Fitting a nanobody to a helical patch on a fructose transporter

The site on PTS fructose transporter subunit IIBC, from Erysipelotrichaceae, poses a problem of mixed chemistry. Its helices present methionine, alanine and isoleucine beside a glutamate, a histidine and an arginine. A binder has to cover the greasy surface while leaving the polar groups either water or a hydrogen-bonding partner.

Target sequence: MFVVGITACPTGIAHTYMAQEALESECKKRGYEYHFETQGSIGIENELSEEDIERADMIILAVSIQIEEEERFEGKDIYYGNVDEAISYPERVVDKALQHYNLK

Starting nanobody: QVQLVESGGGLVQPRGSLRLSCAASGFTGVLRFMSWYRQAPGKEREMVSTIDSDRSYINYSDSVKGRFTISRDNAKNTVYLHMNSLKPEDTAVYYCNAYRKGLYPWGQGTQVTVSS

Structure prediction before any mutation:
């Protein structure tokens, strides 16, 4: 299982990083491969490649704003999650993504 | 093993004050963000306040601004929440959380009850 995504919250810089870490930790617990990009006031960090997006089994956008470089995801099936839910309930976000993709 | 231990919860009268502490152990270095969250019965966990290691970033939820003050002691890896002008709506389990790259621990929580 390879999970990619973006976390972004422009008014809560800490929330962006906390959501990223929460989702990464949950993927690690499940034995998933993962790559999570952040977007915030300082720009894009840990940027996803087009190859990462192409080979991903799940794409999770846990964002509260429109992201930069959104065209990378054109034609892709995306699970849109909530930043605050990712921070507090990352297991729920991953479970909802699995349900969205009809995966187990 | 990283641990966060909250203390200082209890029963308090309306308009009273309470000071919560959260001590972090089981790691080396400094935690970039330390936060307080709370969960009232039947509600989702919500952010209360977050503080950066150099105190350049401090955030409060609108519901607690002007009443609660967050602070931290980096030498002790401890975060505090000074709660003033307490209301029955502040009744919740208060959780400590911390972040740095590679670490995102939660505490077990401490109960705060404001009598109605």

Every structure and outcome here is a computed prediction, with no laboratory measurement behind it. Residues are numbered sequentially along each chain, not by an antibody scheme.

In the starting model, the binder's CDR3 loop sets Tyr99, Gly102 and Tyr104 against the target helix bearing Tyr17, Met18, Glu21 and Ala22. Binder Phe33 in CDR1 and Tyr57 in CDR2 meet target Ala14, while the framework reaches target His15, Met18, Ile87, Ser88, Tyr89 and Arg92. Each round mutates the working design, meaning the best binder so far.

Q: What happens when CDR3 takes two mutations, lysine 101 to glutamate and leucine 103 to tyrosine?

A: Predicted binding is weaker, and neither is kept. Both original residues only graze target Glu21, and the variant cannot be placed reliably. A new carboxylate might repel Glu21, or the larger ring might crowd the loop, but this round cannot separate the two.

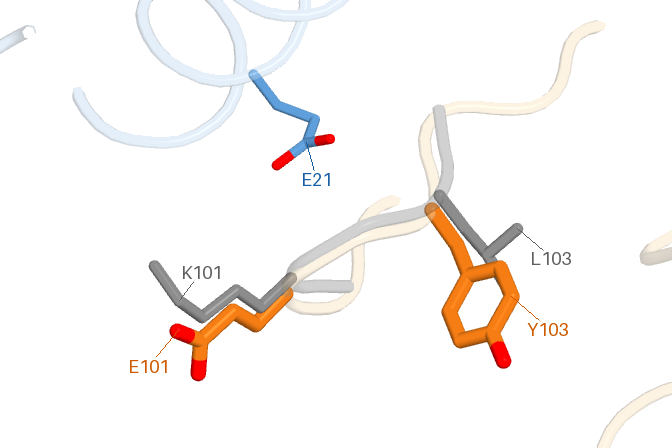
Lysine 101 to glutamate and leucine 103 to tyrosine near target Glu21, with old side chains gray, new ones orange and target residues blue. Each close-up shows one of several predicted models, with close polar atoms joined by dashes; a bond that most other predictions lack is treated as absent in the text.

Q: How does glycine 102 to threonine fare in the same loop?

A: It ranks far worse and is dropped. The backbone of Gly102 hydrogen-bonds to target Glu21, whereas the threonine variant has no dependable binding geometry. Glycine allows backbone angles that a branched residue resists, so the loop may need it to present that bond.

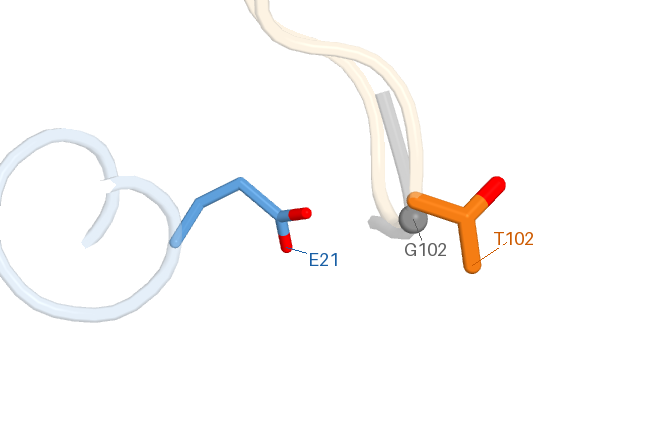
Glycine 102 to threonine beside target Glu21.

Q: What follows from tyrosine 99 to aspartate, also in CDR3?

A: Predicted affinity is far lower, so tyrosine stays. Its ring lies against target Tyr17, Met18 and Glu21, and no convincing complex emerges with aspartate. The mutation probably both removes a broad packing surface and brings a negative charge toward Glu21.

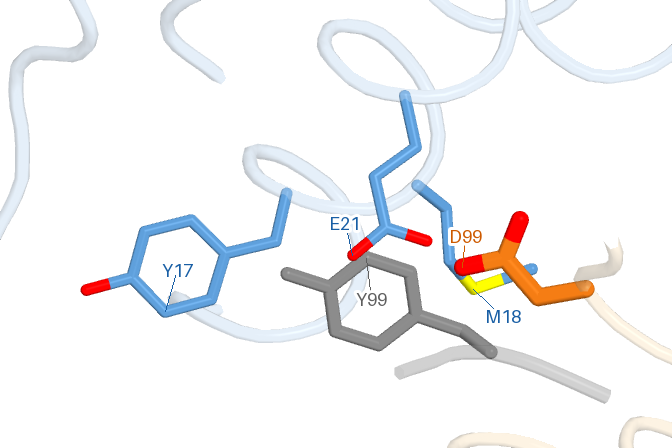
Tyrosine 99 to aspartate, with target Tyr17, Met18 and Glu21.

Q: What if tyrosine 57 to valine in CDR2 accompanies lysine 101 to tyrosine in CDR3?

A: The modelled interaction gets much weaker, and the pair is discarded. Binder Tyr57 rests on target Ile13 and Ala14, while Lys101 sits at the fringe of target Glu21. Valine may be too short to reach the helix, but the variant's placement is uncertain and either mutation could be responsible.

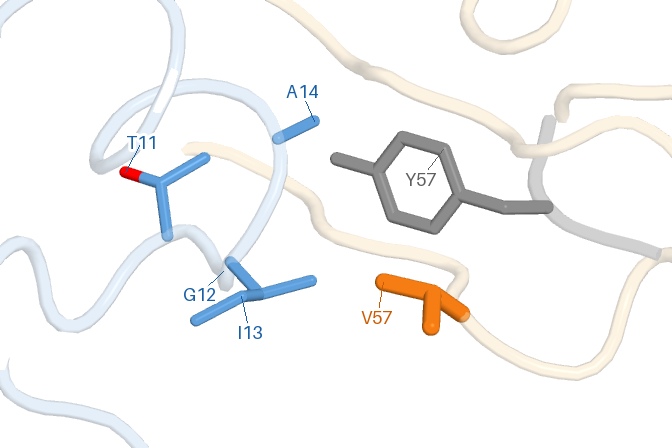
Tyrosine 57 to valine, with target Thr11, Gly12, Ile13 and Ala14.

Q: What does serine 35 to glycine do in CDR1?

A: The design ranks about the same, and serine is retained. Ser35 just brushes target Met18, and glycine makes no lasting contact. Binder Phe33 gains packing against Met18 as binder Tyr37 loses it, an exchange that may leave the methionine about equally covered.

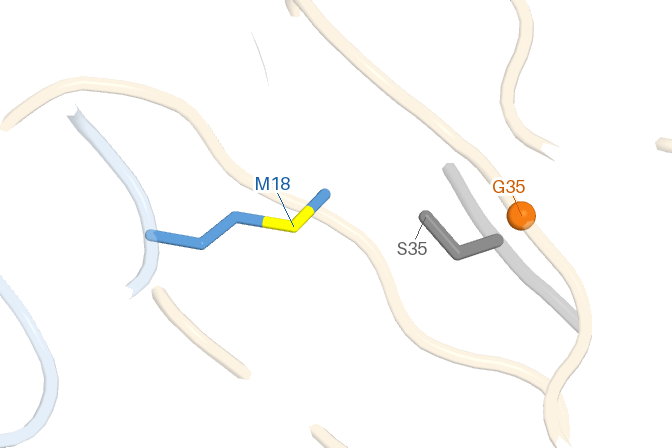
Serine 35 to glycine near target Met18.

Q: How does the design respond to tyrosine 99 to valine?

A: It ranks worse, leaving the working design unchanged. The ring's contacts with target Tyr17, Met18 and Glu21 give way to an unresolved arrangement. Valine adds no charge, so repulsion cannot be the whole story at this position. A small hydrophobic side chain seems unable to replace the ring's reach.

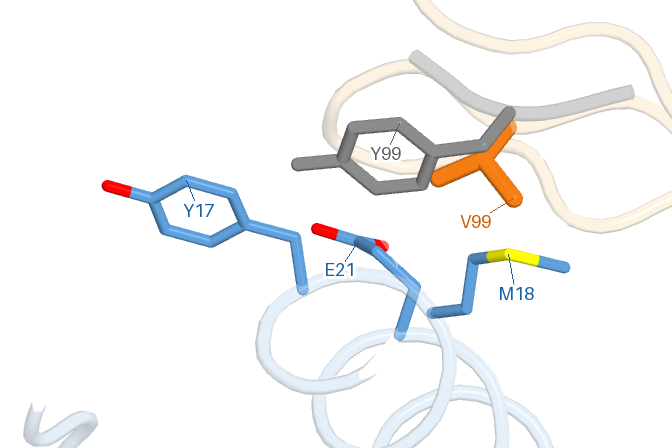
Tyrosine 99 to valine against target Tyr17, Met18 and Glu21.

Q: What is the effect of phenylalanine 33 to arginine in CDR1?

A: Predicted binding is much weaker, and the mutation is set aside. Phe33 covers target Ala14, while the arginine variant finds no trustworthy fit. Alanine's methyl group offers nothing to a charge, so burying arginine there would probably cost hydration without repayment.

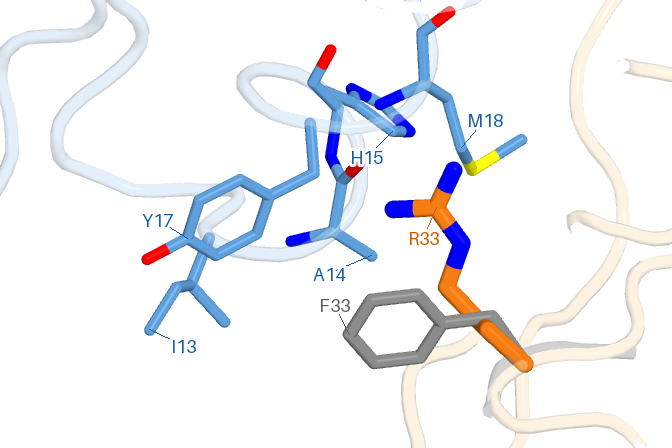
Phenylalanine 33 to arginine, laid onto the earlier design's pose, with target Ile13, Ala14, His15, Tyr17 and Met18.

Q: What comes of arginine 32 to lysine in CDR1 with tyrosine 104 to phenylalanine in CDR3?

A: Predicted affinity is higher, and both mutations enter the working design. Arg32 leans on target Tyr17, but Lys32 has no steady partner. Phe104 keeps the packing against target Met18, Glu21, Ala22 and Ile87 while giving up tyrosine's hydrogen bond to the Ile87 backbone. Lost contacts do not explain a gain. This largely nonpolar patch may prefer a side chain without a hydroxyl, though neither mutation can be credited alone.

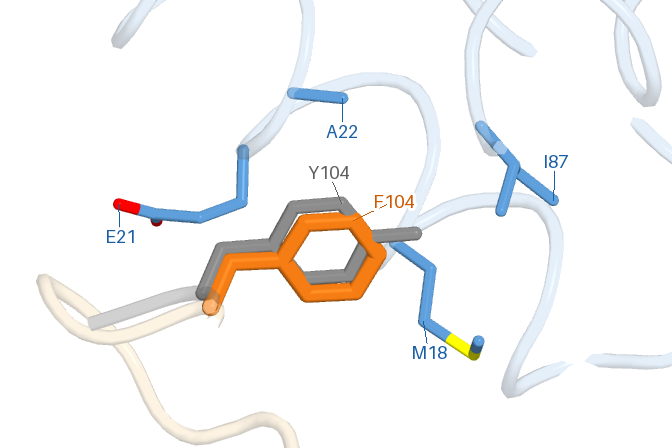
Tyrosine 104 to phenylalanine among target Met18, Glu21, Ala22 and Ile87.

Q: Where do tyrosine 99 to isoleucine and glycine 102 to asparagine leave the design?

A: It ranks far worse, and both are rejected. The original residues supply packing along target Tyr17, Met18 and Glu21 and a backbone bond to Glu21. The variant has no credible docking. Each position has already proved sensitive alone, so both mutations may contribute.

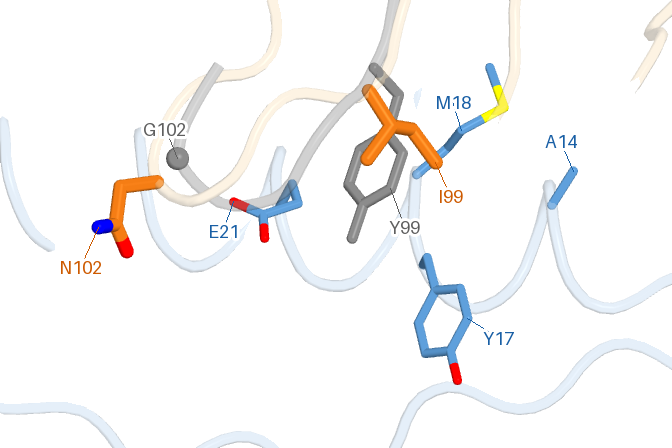
Tyrosine 99 to isoleucine and glycine 102 to asparagine, with target Ala14, Tyr17, Met18 and Glu21.

Q: What about tyrosine 57 to arginine?

A: The modelled interaction gets far weaker, so Tyr57 remains. In the working design it lies over target Gly12 and Ala14, and with arginine the complex is poorly defined. Such small residues leave a shallow surface that plausibly suits a flat ring better than a flexible, charged chain.

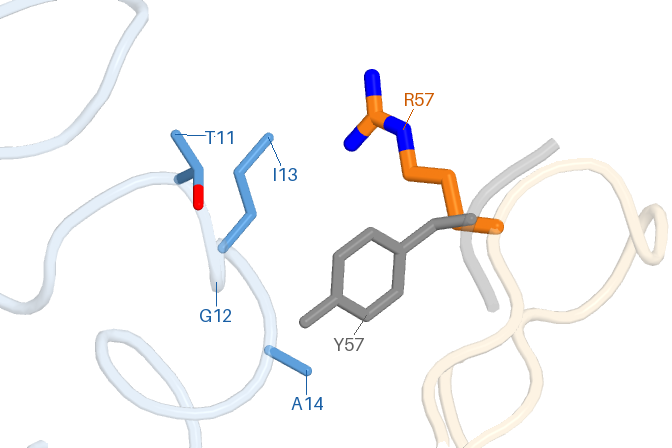
Tyrosine 57 to arginine beside target Thr11, Gly12, Ile13 and Ala14.

Q: How do arginine 100 to glycine and phenylalanine 104 to leucine fare together in CDR3?

A: Predicted affinity is much lower, and the pair is not adopted. Arg100 scarcely meets target Glu21, whereas Phe104 nestles among target Met18, Glu21, Ala22 and Ile87. The variant gives no reliable structure, so this round alone cannot distinguish a lost ring from a loosened loop.

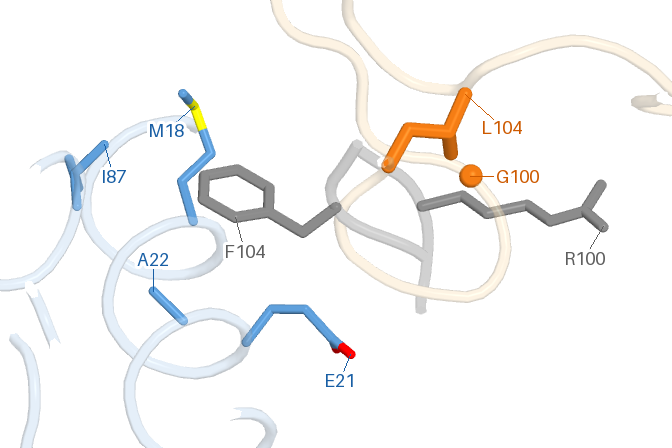
Phenylalanine 104 to leucine and arginine 100 to glycine, laid onto the earlier design's pose, with target Met18, Glu21, Ala22 and Ile87.

Q: What does phenylalanine 104 to leucine do alone?

A: Predicted binding is stronger, and Leu104 joins the working design. Leucine keeps the contacts with target Met18, Glu21 and Ala22, although both it and binder Tyr37 lose touch with target Ile87. Meanwhile the backbone of binder Leu103 gains a hydrogen bond to Glu21, suggesting that the smaller side chain lets the loop settle against the helix. The previous round's loss therefore traces to glycine at position 100, which perhaps makes the loop too flexible.

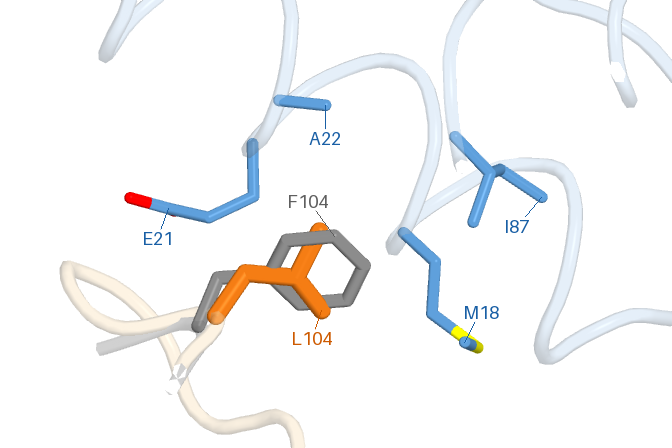
Phenylalanine 104 to leucine among target Met18, Glu21, Ala22 and Ile87.

Q: What results from tyrosine 99 to isoleucine plus leucine 104 to phenylalanine?

A: The variant ranks far worse and is abandoned. Tyr99 and Leu104 both press on target Met18 and Glu21, and their replacements cannot be positioned with confidence. Restoring phenylalanine undoes a gain, but that residue has already supported a defined complex, making isoleucine the likelier cause of so large a drop.

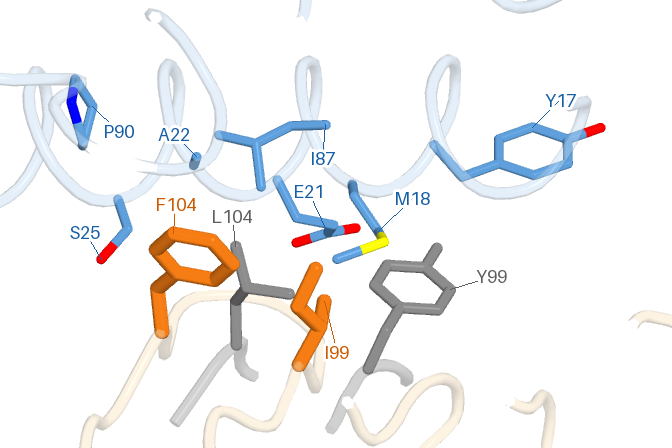
Leucine 104 to phenylalanine and tyrosine 99 to isoleucine, with target residues including Tyr17, Met18, Glu21, Ala22 and Ile87.

Q: What happens with threonine 50 to histidine in CDR2 and arginine 100 to leucine in CDR3?

A: Predicted binding is far weaker, so neither carries forward. Thr50 only skims target Ala14, as Arg100 does target Glu21, and the variant has no clear bound arrangement. These faint contacts do not account for the loss. Histidine might crowd the interface, or leucine might disturb the loop.

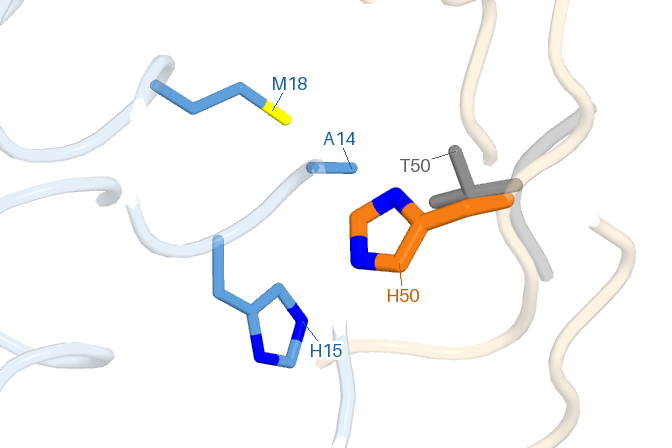
Threonine 50 to histidine near target Ala14, His15 and Met18.

Q: How does tyrosine 99 to alanine combine with leucine 103 to lysine?

A: The modelled interaction gets much weaker, and the working design stands. Alanine removes the ring that spans target Tyr17, Met18 and Glu21. Leu103 bonds to Glu21 through its backbone, which lysine could in principle also do, but the model is too uncertain to tell. Earlier rounds make the missing ring a likely contributor.

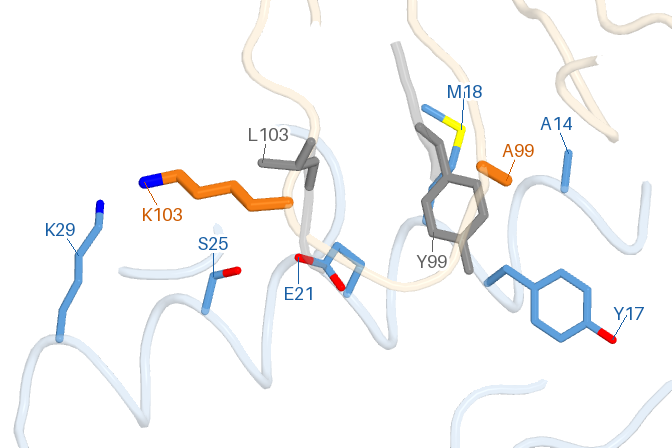
Tyrosine 99 to alanine and leucine 103 to lysine, with target Ala14, Tyr17, Met18, Glu21, Ser25 and Lys29.

Q: And tyrosine 99 to serine with glycine 102 to serine?

A: Predicted affinity is far lower, and both are dropped. Neither the packing along the target helix nor the backbone bond to target Glu21 can be confirmed in the variant. Serine may be too small at position 99 and too restrictive at 102, though the effects are not separated.

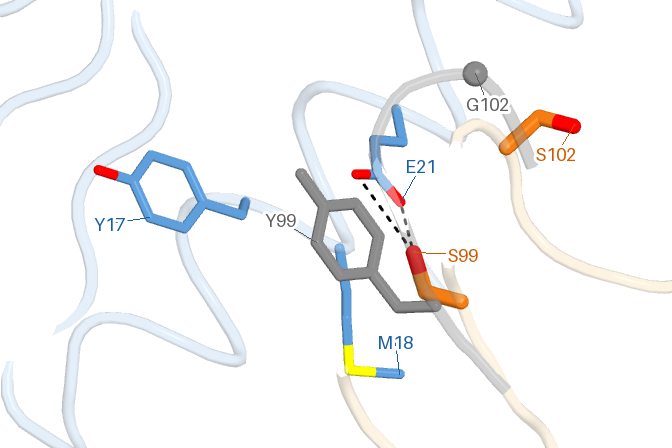
Tyrosine 99 to serine and glycine 102 to serine, with target Tyr17, Met18 and Glu21.

Q: What does lysine 101 to histidine change?

A: The design ranks far worse, so lysine is kept. Its marginal contact with target Glu21 does not explain why the histidine variant lacks a settled fit. Lost attraction to Glu21 is possible, but the earlier pair containing glutamate here suffered less, which argues against charge alone.

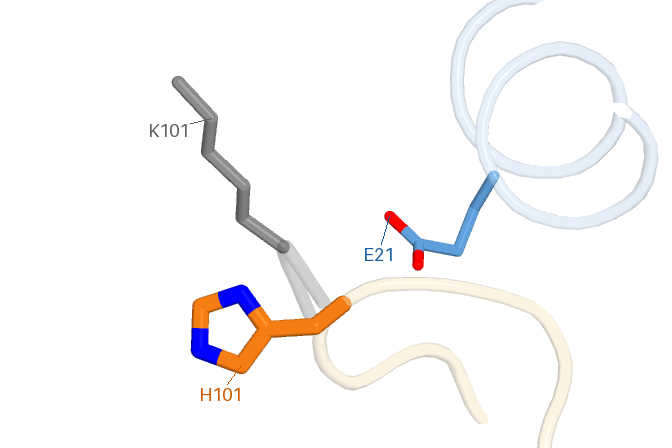
Lysine 101 to histidine, laid onto the earlier design's pose, near target Glu21.

Q: What follows from tyrosine 99 to tryptophan with arginine 100 to glutamate?

A: Predicted binding is about unchanged, and the pair is not taken up. Trp99 preserves the packing against target Tyr17, Met18 and Glu21 and adds a hydrogen bond to the Tyr17 backbone. Glu100, like arginine, hardly reaches Glu21. Binder Tyr57 gains a bond to the backbone of target Thr11, and binder Tyr37 trades target Met18 for Ile87. Another large aromatic thus appears acceptable at 99, and positive charge dispensable at 100, although opposing effects could be cancelling.

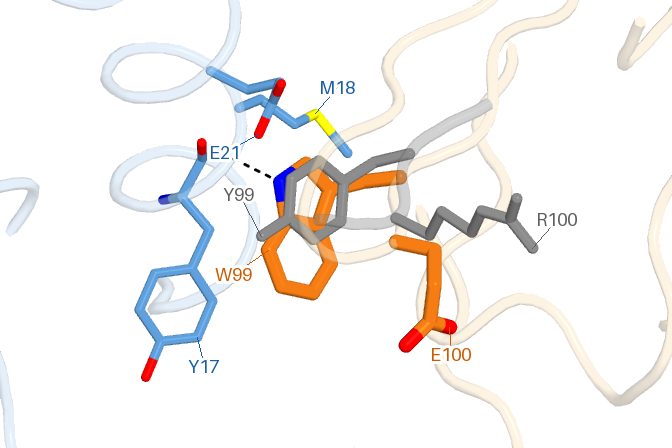
Tyrosine 99 to tryptophan and arginine 100 to glutamate, with target Tyr17, Met18 and Glu21.

Q: How does glycine 102 to proline fare?

A: The modelled interaction gets far weaker, and glycine stays. Its backbone bond to target Glu21 gives way to a complex that cannot be placed securely. Proline has no amide hydrogen to donate and restricts the backbone, and either property could disrupt this stretch of the loop.

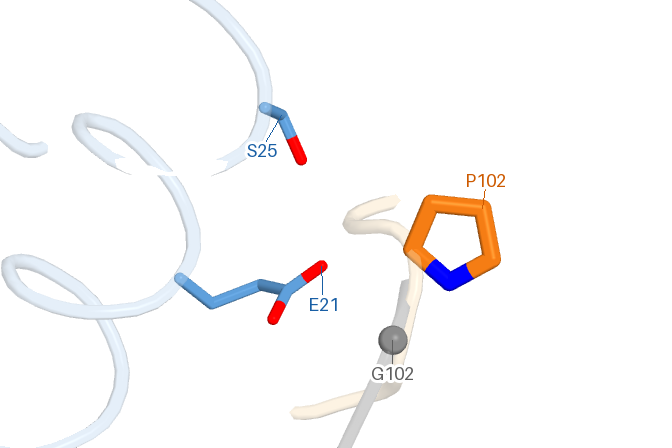
Glycine 102 to proline near target Glu21 and Ser25.

The best design overall carries arginine 32 to lysine and tyrosine 104 to leucine, the latter reached through phenylalanine. It ranks far better than the start, and its interface is predicted with moderate confidence.

Final nanobody: QVQLVESGGGLVQPRGSLRLSCAASGFTGVLKFMSWYRQAPGKEREMVSTIDSDRSYINYSDSVKGRFTISRDNAKNTVYLHMNSLKPEDTAVYYCNAYRKGLLPWGQGTQVTVSS

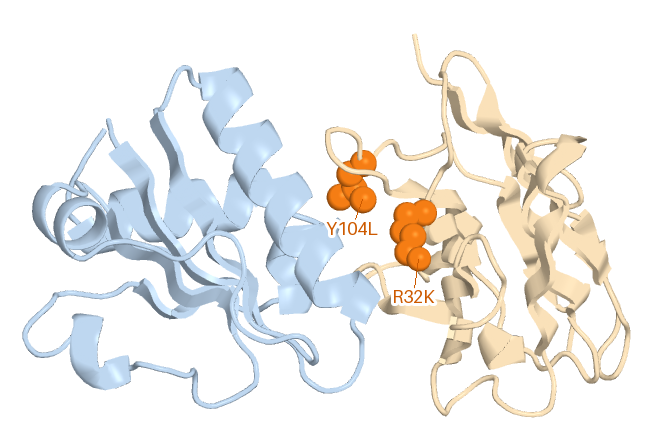
The whole final complex, with the target pale blue, the binder pale orange and side chains that differ from the start as orange spheres.

For this target, the predictions favor a CDR3 that covers Met18 and its neighbors while offering backbone hydrogen bonds to Glu21. On the binder, that means a large aromatic at 99, glycine at 102 and the backbone of Leu103 within reach of that glutamate. At 104 they favor leucine over phenylalanine, even though it touches less of the target.

Around this core, they favor keeping binder Phe33 and Tyr57 over target Ala14. The framework completes the modelled interface, though its contacts are not tested by mutation. Binder Tyr37 meets target Met18, Met47 meets target His15, and Trp106 meets target Ile87. Binder Arg45 engages target Ser88 and Tyr89, and binder Glu44 lies against Tyr89 and forms a salt bridge with target Arg92.

The predictions disfavor small or acidic residues at binder position 99, threonine or proline at 102, and arginine at 33 or 57. They also disfavor glycine at 100 and histidine at 101, so a loop residue that makes little contact is not necessarily free to change.